Pairing a minibinder with a strand of a bacterial transcriptional repressor

The site on this bacterial transcriptional repressor is an exposed beta strand with a mixed chemical surface. Its backbone offers hydrogen bonds to a partner strand, while nonpolar side chains from the strand and nearby loops sit close to a run of acidic ones. A binder has to match the backbone, cover the nonpolar groups and accommodate the charges at the same time. All structures and changes in binding described here are computational predictions, and none has been confirmed by measurement.

Target sequence: MRRGIVKPENVKETTQLGQRQTRQRDAVLSVISEASGPLSVPEIHQRATEKQIGIGIATIYRTLKLLQENAQIHAVILPSGESRFEPARLGHHEHFQCRKCSQVFDIHACPLNLPRNTTLEGGFVVEDHELTLYGTCPTCVA

Starting binder sequence: GDDDDANRLYIEPTVDGNILTIRVTFDGETEASVVRARLRDNTVTARARVRLPDGIEILVVLRLRLRRLR

Modelled complex:
């Protein structure tokens, strides 16, 4: 008896929670992947609701952490300090934020030639860059 | 005014000493918007405002993450 005491209820609850987390992860990733640019947590929640996916804000935060840990998404920190989330991608891309509607769009052409590991004077090495353009999107120009 | 290559934006960062300089030009223009930021820590941000002849204004924000060699 000594080593046979594993509480089956705890094992079943852990397995059921893990399966639920997997489905929630897929739902959040789907919302993020269908977007034309990185999404905030409120935007993720709104789009999930529009797809009739019943997922709460707190669960979205936890799911985003898991997706980041699995390298399926990464956070985009806008110059305002606001975080948005997009799929992890192999290629580099930039962002455009509309000043009127605040929506963020992906830009796939990089006008900046500053590759990772470029050494700058003063003993600095470029680990990464983020370029954000601000203007008025086509919808808001009308 | 977005014929051939009129929609190209060029961003040229240069470093001189501890100063990051960003030059931003729109294709077909001779004048650049220039802004400078000091390189000091793990993150530096430079902002350049570009005003096109037809009144369109674009703000360019470049954020670098850096690592010190020593």
């Amino acid at each position: 008896m000594r080593r046979g005491i594993v509480k089956p209820e705890n094992v079943k609850e852990t397995t059921q929670l893990g399966q639920r987390q997997t489905r929630q992860r897929d739902a959040v990733l789907s919302v993020i992947s269908e977007a034309s640019g990185p999404l905030s947590v409120p935007e993720i929640h709104q789009r999930a609701t529009e797809k009739q996916i019943g997922i709460g804000i707190a669960t979205i935060y936890r799911t985003l952490k898991l997706l980041q840990e699995n390298a399926q998404i990464h956070a985009v920190i806008l110059p305002s300090g606001e975080s948005r989330f997009e799929p992890a991608r192999l290629g580099h891309h930039e962002h455009f934020q509309c000043r009127k509607c605040s929506q963020v769009f992906d830009i796939h052409a990089c006008p900046l030639n500053l590759p990772r590991n470029t050494t700058l004077e003063g003993g600095f090495v470029v680990e990464d860059h983020e370029l954000t353009l601000y203007g008025t999107c086509p919808t808001c120009v009308a | 005014g977005d014929d051939d290559d009129a929609n190209r934006l060029y961003i040229e960062p240069t470093v001189d000493g501890n100063i990051l300089t960003i030059r931003v030009t729109f294709d077909g223009e001779t004048e650049a918007s220039v802004v400078r930021a000091r390189l000091r820590d793990n993150t530096v941000t430079a902002r350049a405002r570009v005003r096109l002849p037809d009144g369109i204004e674009i703000l360019v924000v470049l954020r670098l993450r850096l690592r010190r060699l020593r």

The binder has 70 residues, so every higher residue number belongs to the target. In the starting model, the binder's fifth strand and the loop after it, from L59 to L69, run antiparallel to the target between Y134 and G123. Binder L62, L64 and L66 meet a nonpolar surface that includes target L112, L114, F124, V126 and L131, while R65 and R67 reach the acids D128 and E127. The binder's first strand adds contacts through L9, I11, P13 and V15. Each trial is made on, and compared with, the template, meaning the best design so far.

Trial 1 is E57D/L66K, both in the fifth strand. Binder E57 only grazes target Y134 and G135, whereas L66 packs against F124 and V126. The pair ranks lower and is dropped. D57 forms a salt bridge with R99 and a backbone hydrogen bond with Y134, but K66 loses V126, and the binder shifts, giving up contacts made by L59, V60 and V61 while gaining others through residues 55 to 58. A charged lysine probably suits the nonpolar patch poorly, although either edit could cause the shift.

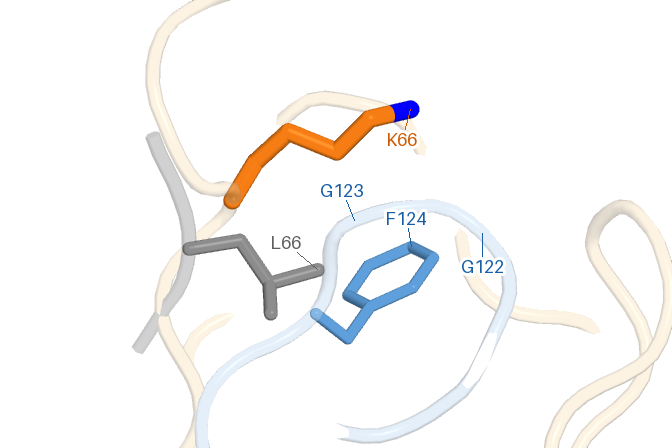
L66K near target G122, G123 and F124, with the old binder laid onto the new pose, the old side chain gray, the new one orange and target residues blue. Dashes in these pictures mark polar contacts in a single prediction; the text follows the consensus of the predictions, so the two can differ.

Trial 2, R65S, replaces a fifth-strand arginine that forms backbone hydrogen bonds with target E127 and D128 and a salt bridge with D128. The edit is predicted to be harmless, with no gain, so the template stays. Serine keeps the backbone bonds and still touches D128. The lost salt bridge seems to contribute little, perhaps because water competes for both charges.

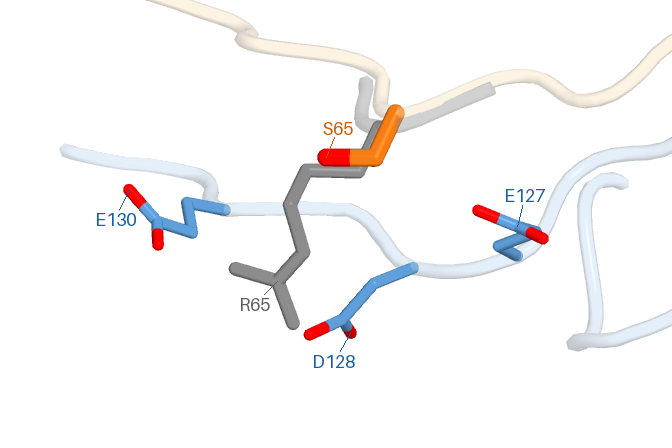
R65S beside target E127, D128 and E130.

Trial 3, V15A, shortens a first-strand side chain that rests on target L120. The design ranks level with the template, and valine is retained. A15 trades L120 for contact with F124 and a backbone hydrogen bond with E121, while binder L64 slips off L114. The gains and losses may roughly cancel.

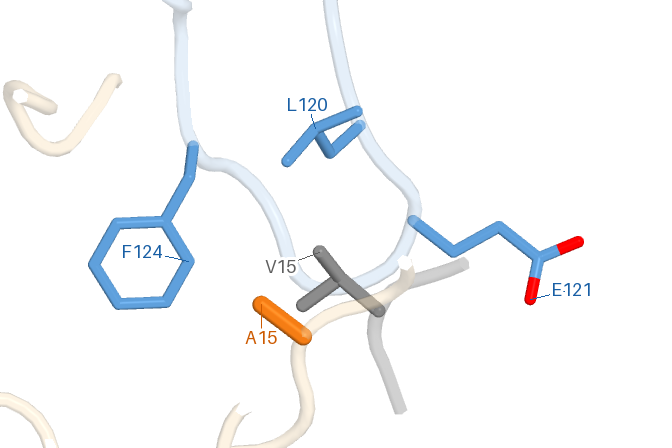
V15A among target L120, E121 and F124.

Trial 4 is D16H. Binder D16, in the first strand, holds its negative charge close to that of target E121. The edit is predicted to strengthen binding, and this design becomes the template. H16 packs against E121 and hydrogen bonds to it, and binder I11 gains a backbone hydrogen bond with P111. The likely benefit is that a repelling acid gives way to a side chain that can donate a hydrogen bond.

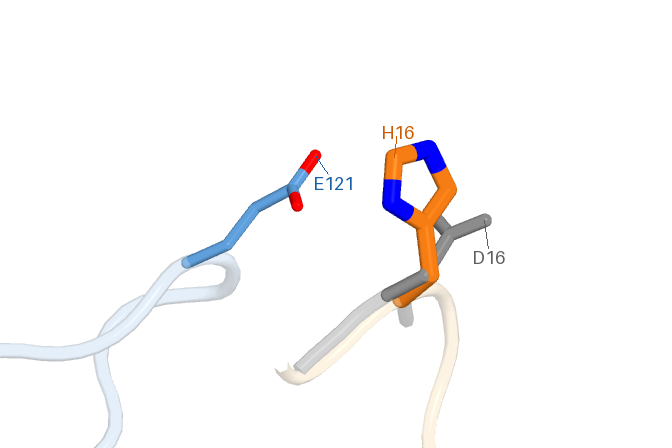
D16H next to target E121.

Trial 5, R63L/R67E, removes two fifth-strand arginines. R63 meets target E130 through the backbone. R67 makes a backbone hydrogen bond with V125, packs on V125 and E127, and forms a salt bridge with E127. Together the edits are predicted to be harmful, and neither is kept. The backbone bonds survive, L63 packs on E130, and binder R65 picks up a salt bridge with E130. E67, however, puts an acid beside E127. That repulsion is a plausible cause, though R63L may contribute.

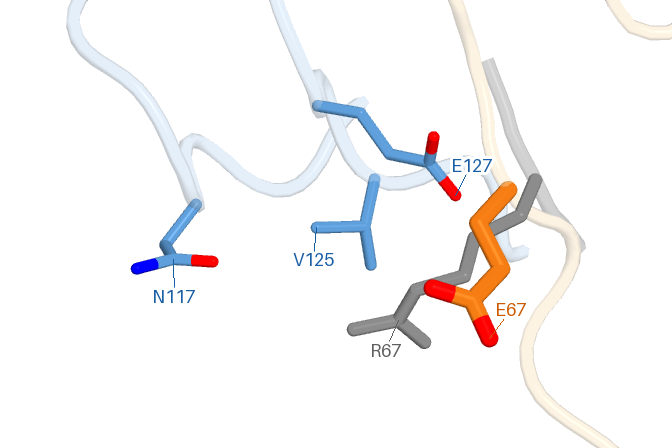
R67E with target N117, V125 and E127.

Trial 6, D27P, changes a binder loop residue that has no stable contact with the target. It ranks below the template and is discarded. P27 makes no stable contact either, yet binder I11 loses its hold on P111 and L131, and P13 leaves L112. No direct contact explains this. Proline may constrain the loop in a way that displaces the first strand.

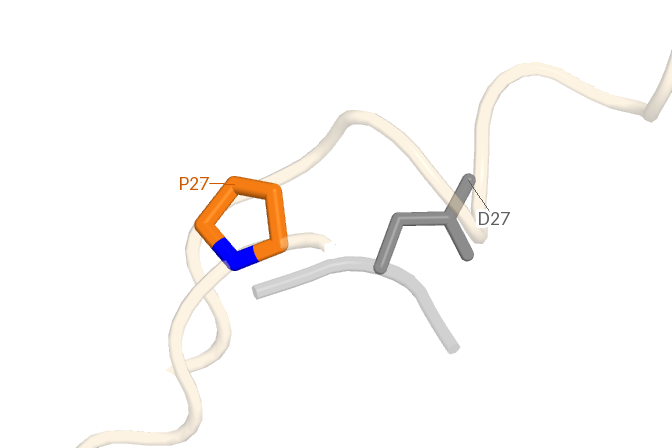
D27P, with the old binder laid onto the new pose and no target residue near enough to be drawn.

Trial 7 combines N7Y/L64R. Binder N7 lies in a loop and brushes target A109, while L64, in the fifth strand, packs against L114 and H129. This design ranks far lower, and the template is unchanged. The prediction gives no reliable arrangement of the complex, so new contacts cannot be assigned. Forcing a long, charged arginine into a largely nonpolar site could be responsible, but the tyrosine cannot be ruled out.

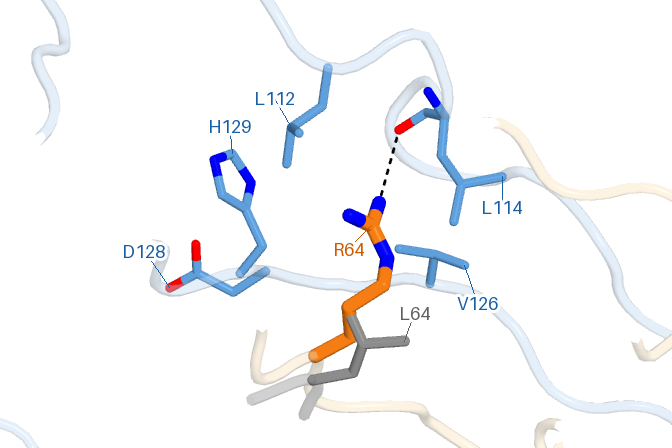
L64R with target L112, L114, V126, D128 and H129.

Trial 8, P13Q, replaces the first-strand proline that sits against target L112 and L114. Binding is predicted to weaken, so proline stays. Q13 hydrogen bonds to the backbone of N113 and packs on N113 and L114, but no longer on L112. Binder I11 also loses its bond with P111 and its packing on L131. The compact ring probably seats this strand against the target loop in a way that a new polar contact cannot make up for.

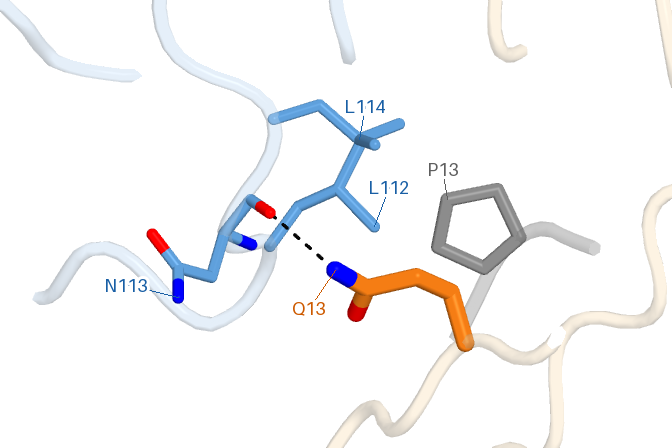
P13Q against target L112, N113 and L114.

Trial 9 is E57V/R67E. Binder E57 lightly touches target R99, Y134 and G135, and R67 has its salt bridge with E127. The combination ranks lower and is set aside. V57 only skims R99, while E67 keeps the backbone bond with V125 but again faces E127 with a like charge. A similar outcome with a different accompanying edit strengthens the suspicion against R67E without isolating it.

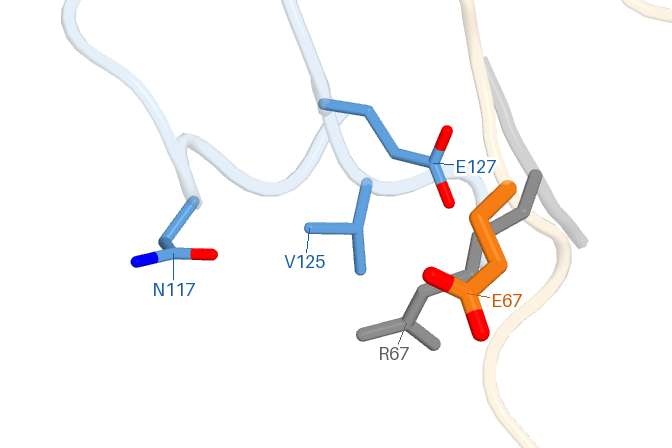
R67E alongside target N117, V125 and E127.

Trial 10, A6L/L66H, alters a binder loop alanine that packs on target I107 and the fifth-strand leucine that covers F124 and V126. The prediction is for weaker binding, and both edits are dropped. L6 reaches L133 as well as I107. H66 hydrogen bonds to the backbone of G122 and packs on G123 and F124, but leaves V126, while binder L64 moves from L114 and H129 onto V126. As with lysine, a more polar residue at 66 may fit this patch less well than leucine, though both were tested only in pairs.

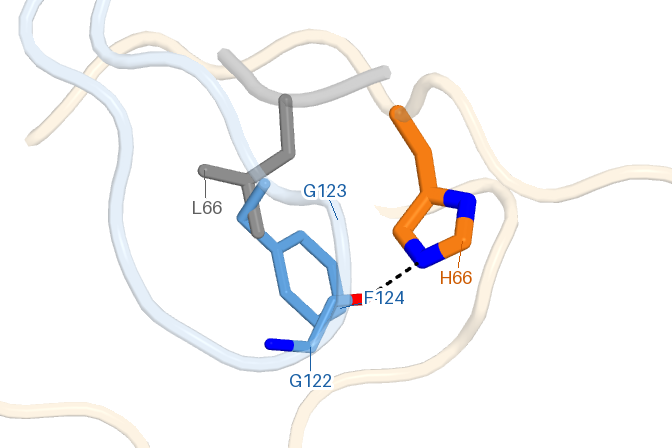
L66H near target G122, G123 and F124, with the old binder laid onto the new pose.

Trial 11, Y10T, replaces a first-strand tyrosine that has only a glancing contact with target P111. The ranking is essentially unchanged, and the edit is not carried forward. T10 is just as peripheral, and a new hydrogen bond from binder D2 to the backbone of T136 brings no evident benefit. The aromatic ring appears to do little at the interface.

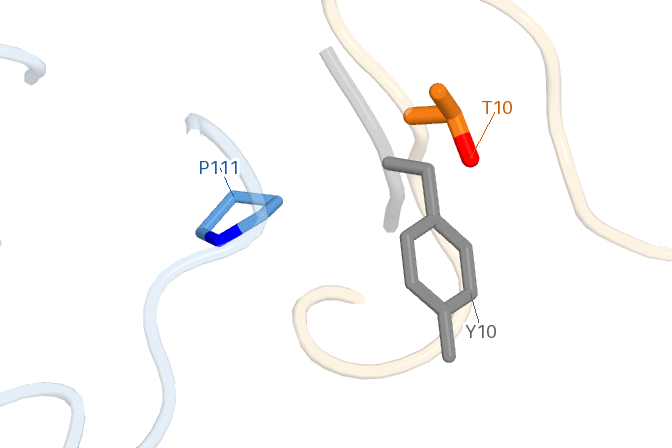
Y10T beside target P111.

Trial 12 is P13S/I58G. Binder P13 packs on target L112 and L114, and I58, in the fifth strand, only grazes R99, Y134 and G135. The pair is predicted to be very harmful and is not adopted. S13 makes just faint contact with N113 and L114, and G58 with Y134. Binder I11 loses its bond with P111, L62 leaves L112, and V60 moves from L133 to L131. Serine probably costs the packing that proline supplies, and flexible glycine may also loosen the pairing strand, but their shares cannot be separated.

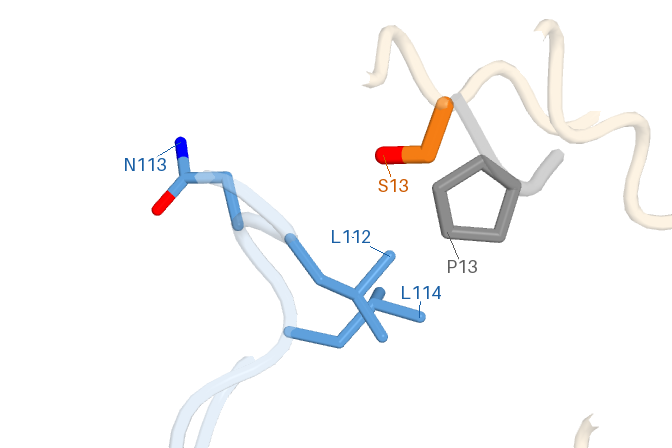
P13S with target L112, N113 and L114.

Trial 13, L64E, changes only the binder leucine that packs against target L114 and H129. It ranks far below the template, which keeps its leucine. E64 lies near L112, L114, V126, D128 and H129 without packing well on any of them. A carboxylate is costly to remove from water, and these mostly nonpolar surroundings probably offer little in return. The result fits the earlier arginine design and shows that position 64 alone can account for a large predicted loss.

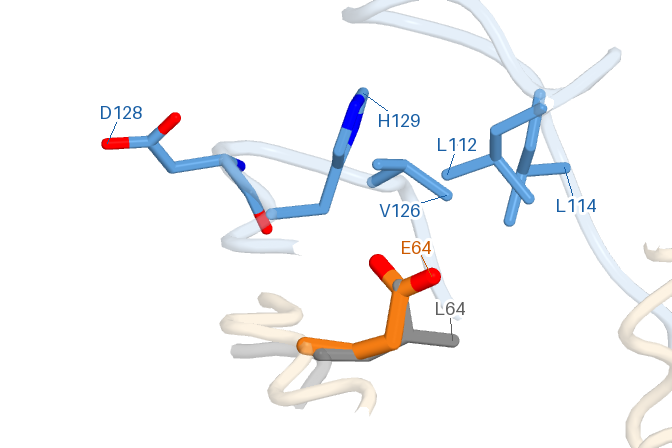
L64E among target L112, L114, V126, D128 and H129.

Trial 14, R63L/R67Y, returns to the arginines whose backbones pair with target E130 and V125, with R67 also forming the salt bridge to E127. Binding is predicted to weaken sharply, and the template stands. Both backbone pairings persist, and Y67 packs on V125 and E127 and hydrogen bonds to N117. The salt bridge is gone, along with the contacts of binder I11 with the P111 backbone, L62 with L112 and L69 with G123. The drop exceeds that of R63L/R67E, so charge repulsion cannot be the whole explanation at 67. The rigid ring may disturb how the binder sits.

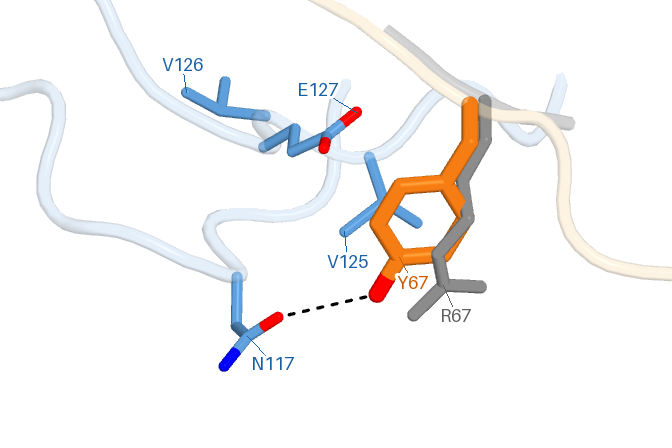
R67Y with target N117, V125, V126 and E127.

Trial 15 pairs P13L/R67E, replacing the proline on target L112 and L114 and the arginine that bridges to E127. The design ranks lower and is not kept. L13 holds L114 but not L112, E67 again sits close to the like charge of E127, and binder L64 loses L114. Even a nonpolar replacement misses proline's contact with L112, which suggests that shape matters at 13, although R67E could explain the drop on its own.

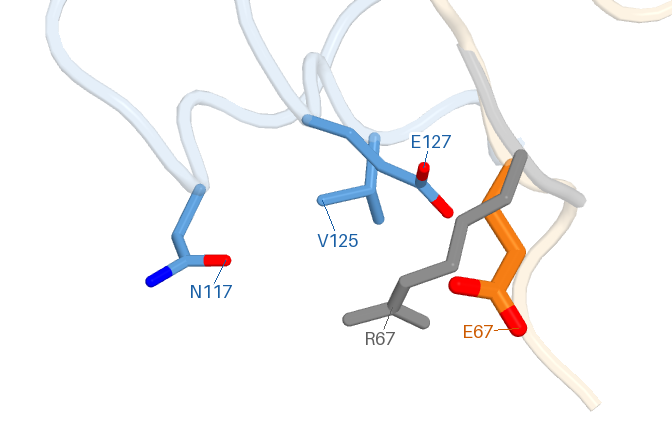
R67E near target N117, V125 and E127.

Trial 16 is D4F/L39I, both in binder loops. D4 has no lasting contact with the target, and L39 packs on F124. The pair is predicted to be helpful and joins D16H in the template. F4 packs against F96 and L133, while I39 keeps the contact with F124. Covering more nonpolar surface with an aromatic ring is the likelier source of the gain, but neither edit is tested alone.

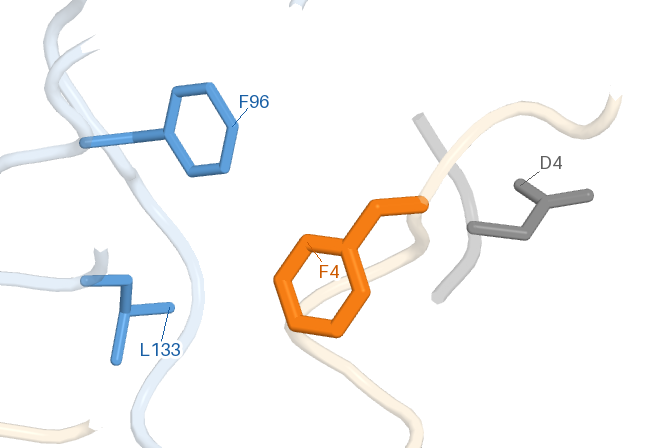
D4F with target F96 and L133, with the old binder laid onto the new pose.

Trial 17, N18A, trims a binder loop residue that lies at the very edge of contact with target F124. The edit is predicted to be harmless but no improvement, and the template keeps asparagine. A18 touches F124 just as lightly, so the amide apparently adds little.

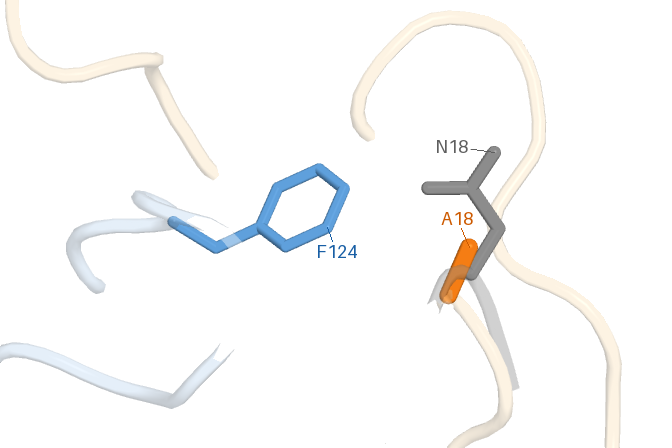
N18A next to target F124.

The best design overall is the one from trial 16, which carries D4F/D16H/L39I. It ranks far higher than the starting binder, and its interface is predicted with confidence.

Final binder sequence: GDDFDANRLYIEPTVHGNILTIRVTFDGETEASVVRARIRDNTVTARARVRLPDGIEILVVLRLRLRRLR

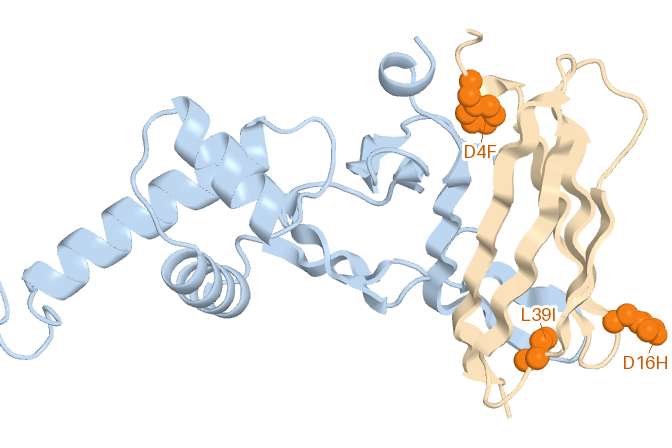
The whole final complex, with the target pale blue, the binder pale orange and the side chains that differ from the start as orange spheres.

For this target, the predictions favor a binder that keeps its backbone paired along G123 to Y134 and places nonpolar side chains over the adjoining surface. The clearest case is leucine at binder position 64, against target L114 and H129. Leucine at 66, on F124 and V126, has support from paired edits. Proline at 13 fits L112 and L114, and every replacement tried loses L112. Binder L9, I11, L59, V60, V61 and L62 complete the modelled core but were never varied. Phenylalanine at 4, tested together with isoleucine at 39, extends the packing to F96.

Near the target's acids, the predictions favor arginine at 67, facing E127, although it was only replaced alongside other edits. They also favor histidine over aspartate at 16. The H16 hydrogen bond with E121 is not among the final model's stable contacts, so removing the like charge may matter more than the bond itself. Positions 10, 15, 18 and 65 tolerate the smaller residues tried. The changes to avoid are a charge at 64, proline at 27 and loss of proline at 13 and, less certainly, polar residues at 66, glycine at 58 and glutamate or tyrosine at 67.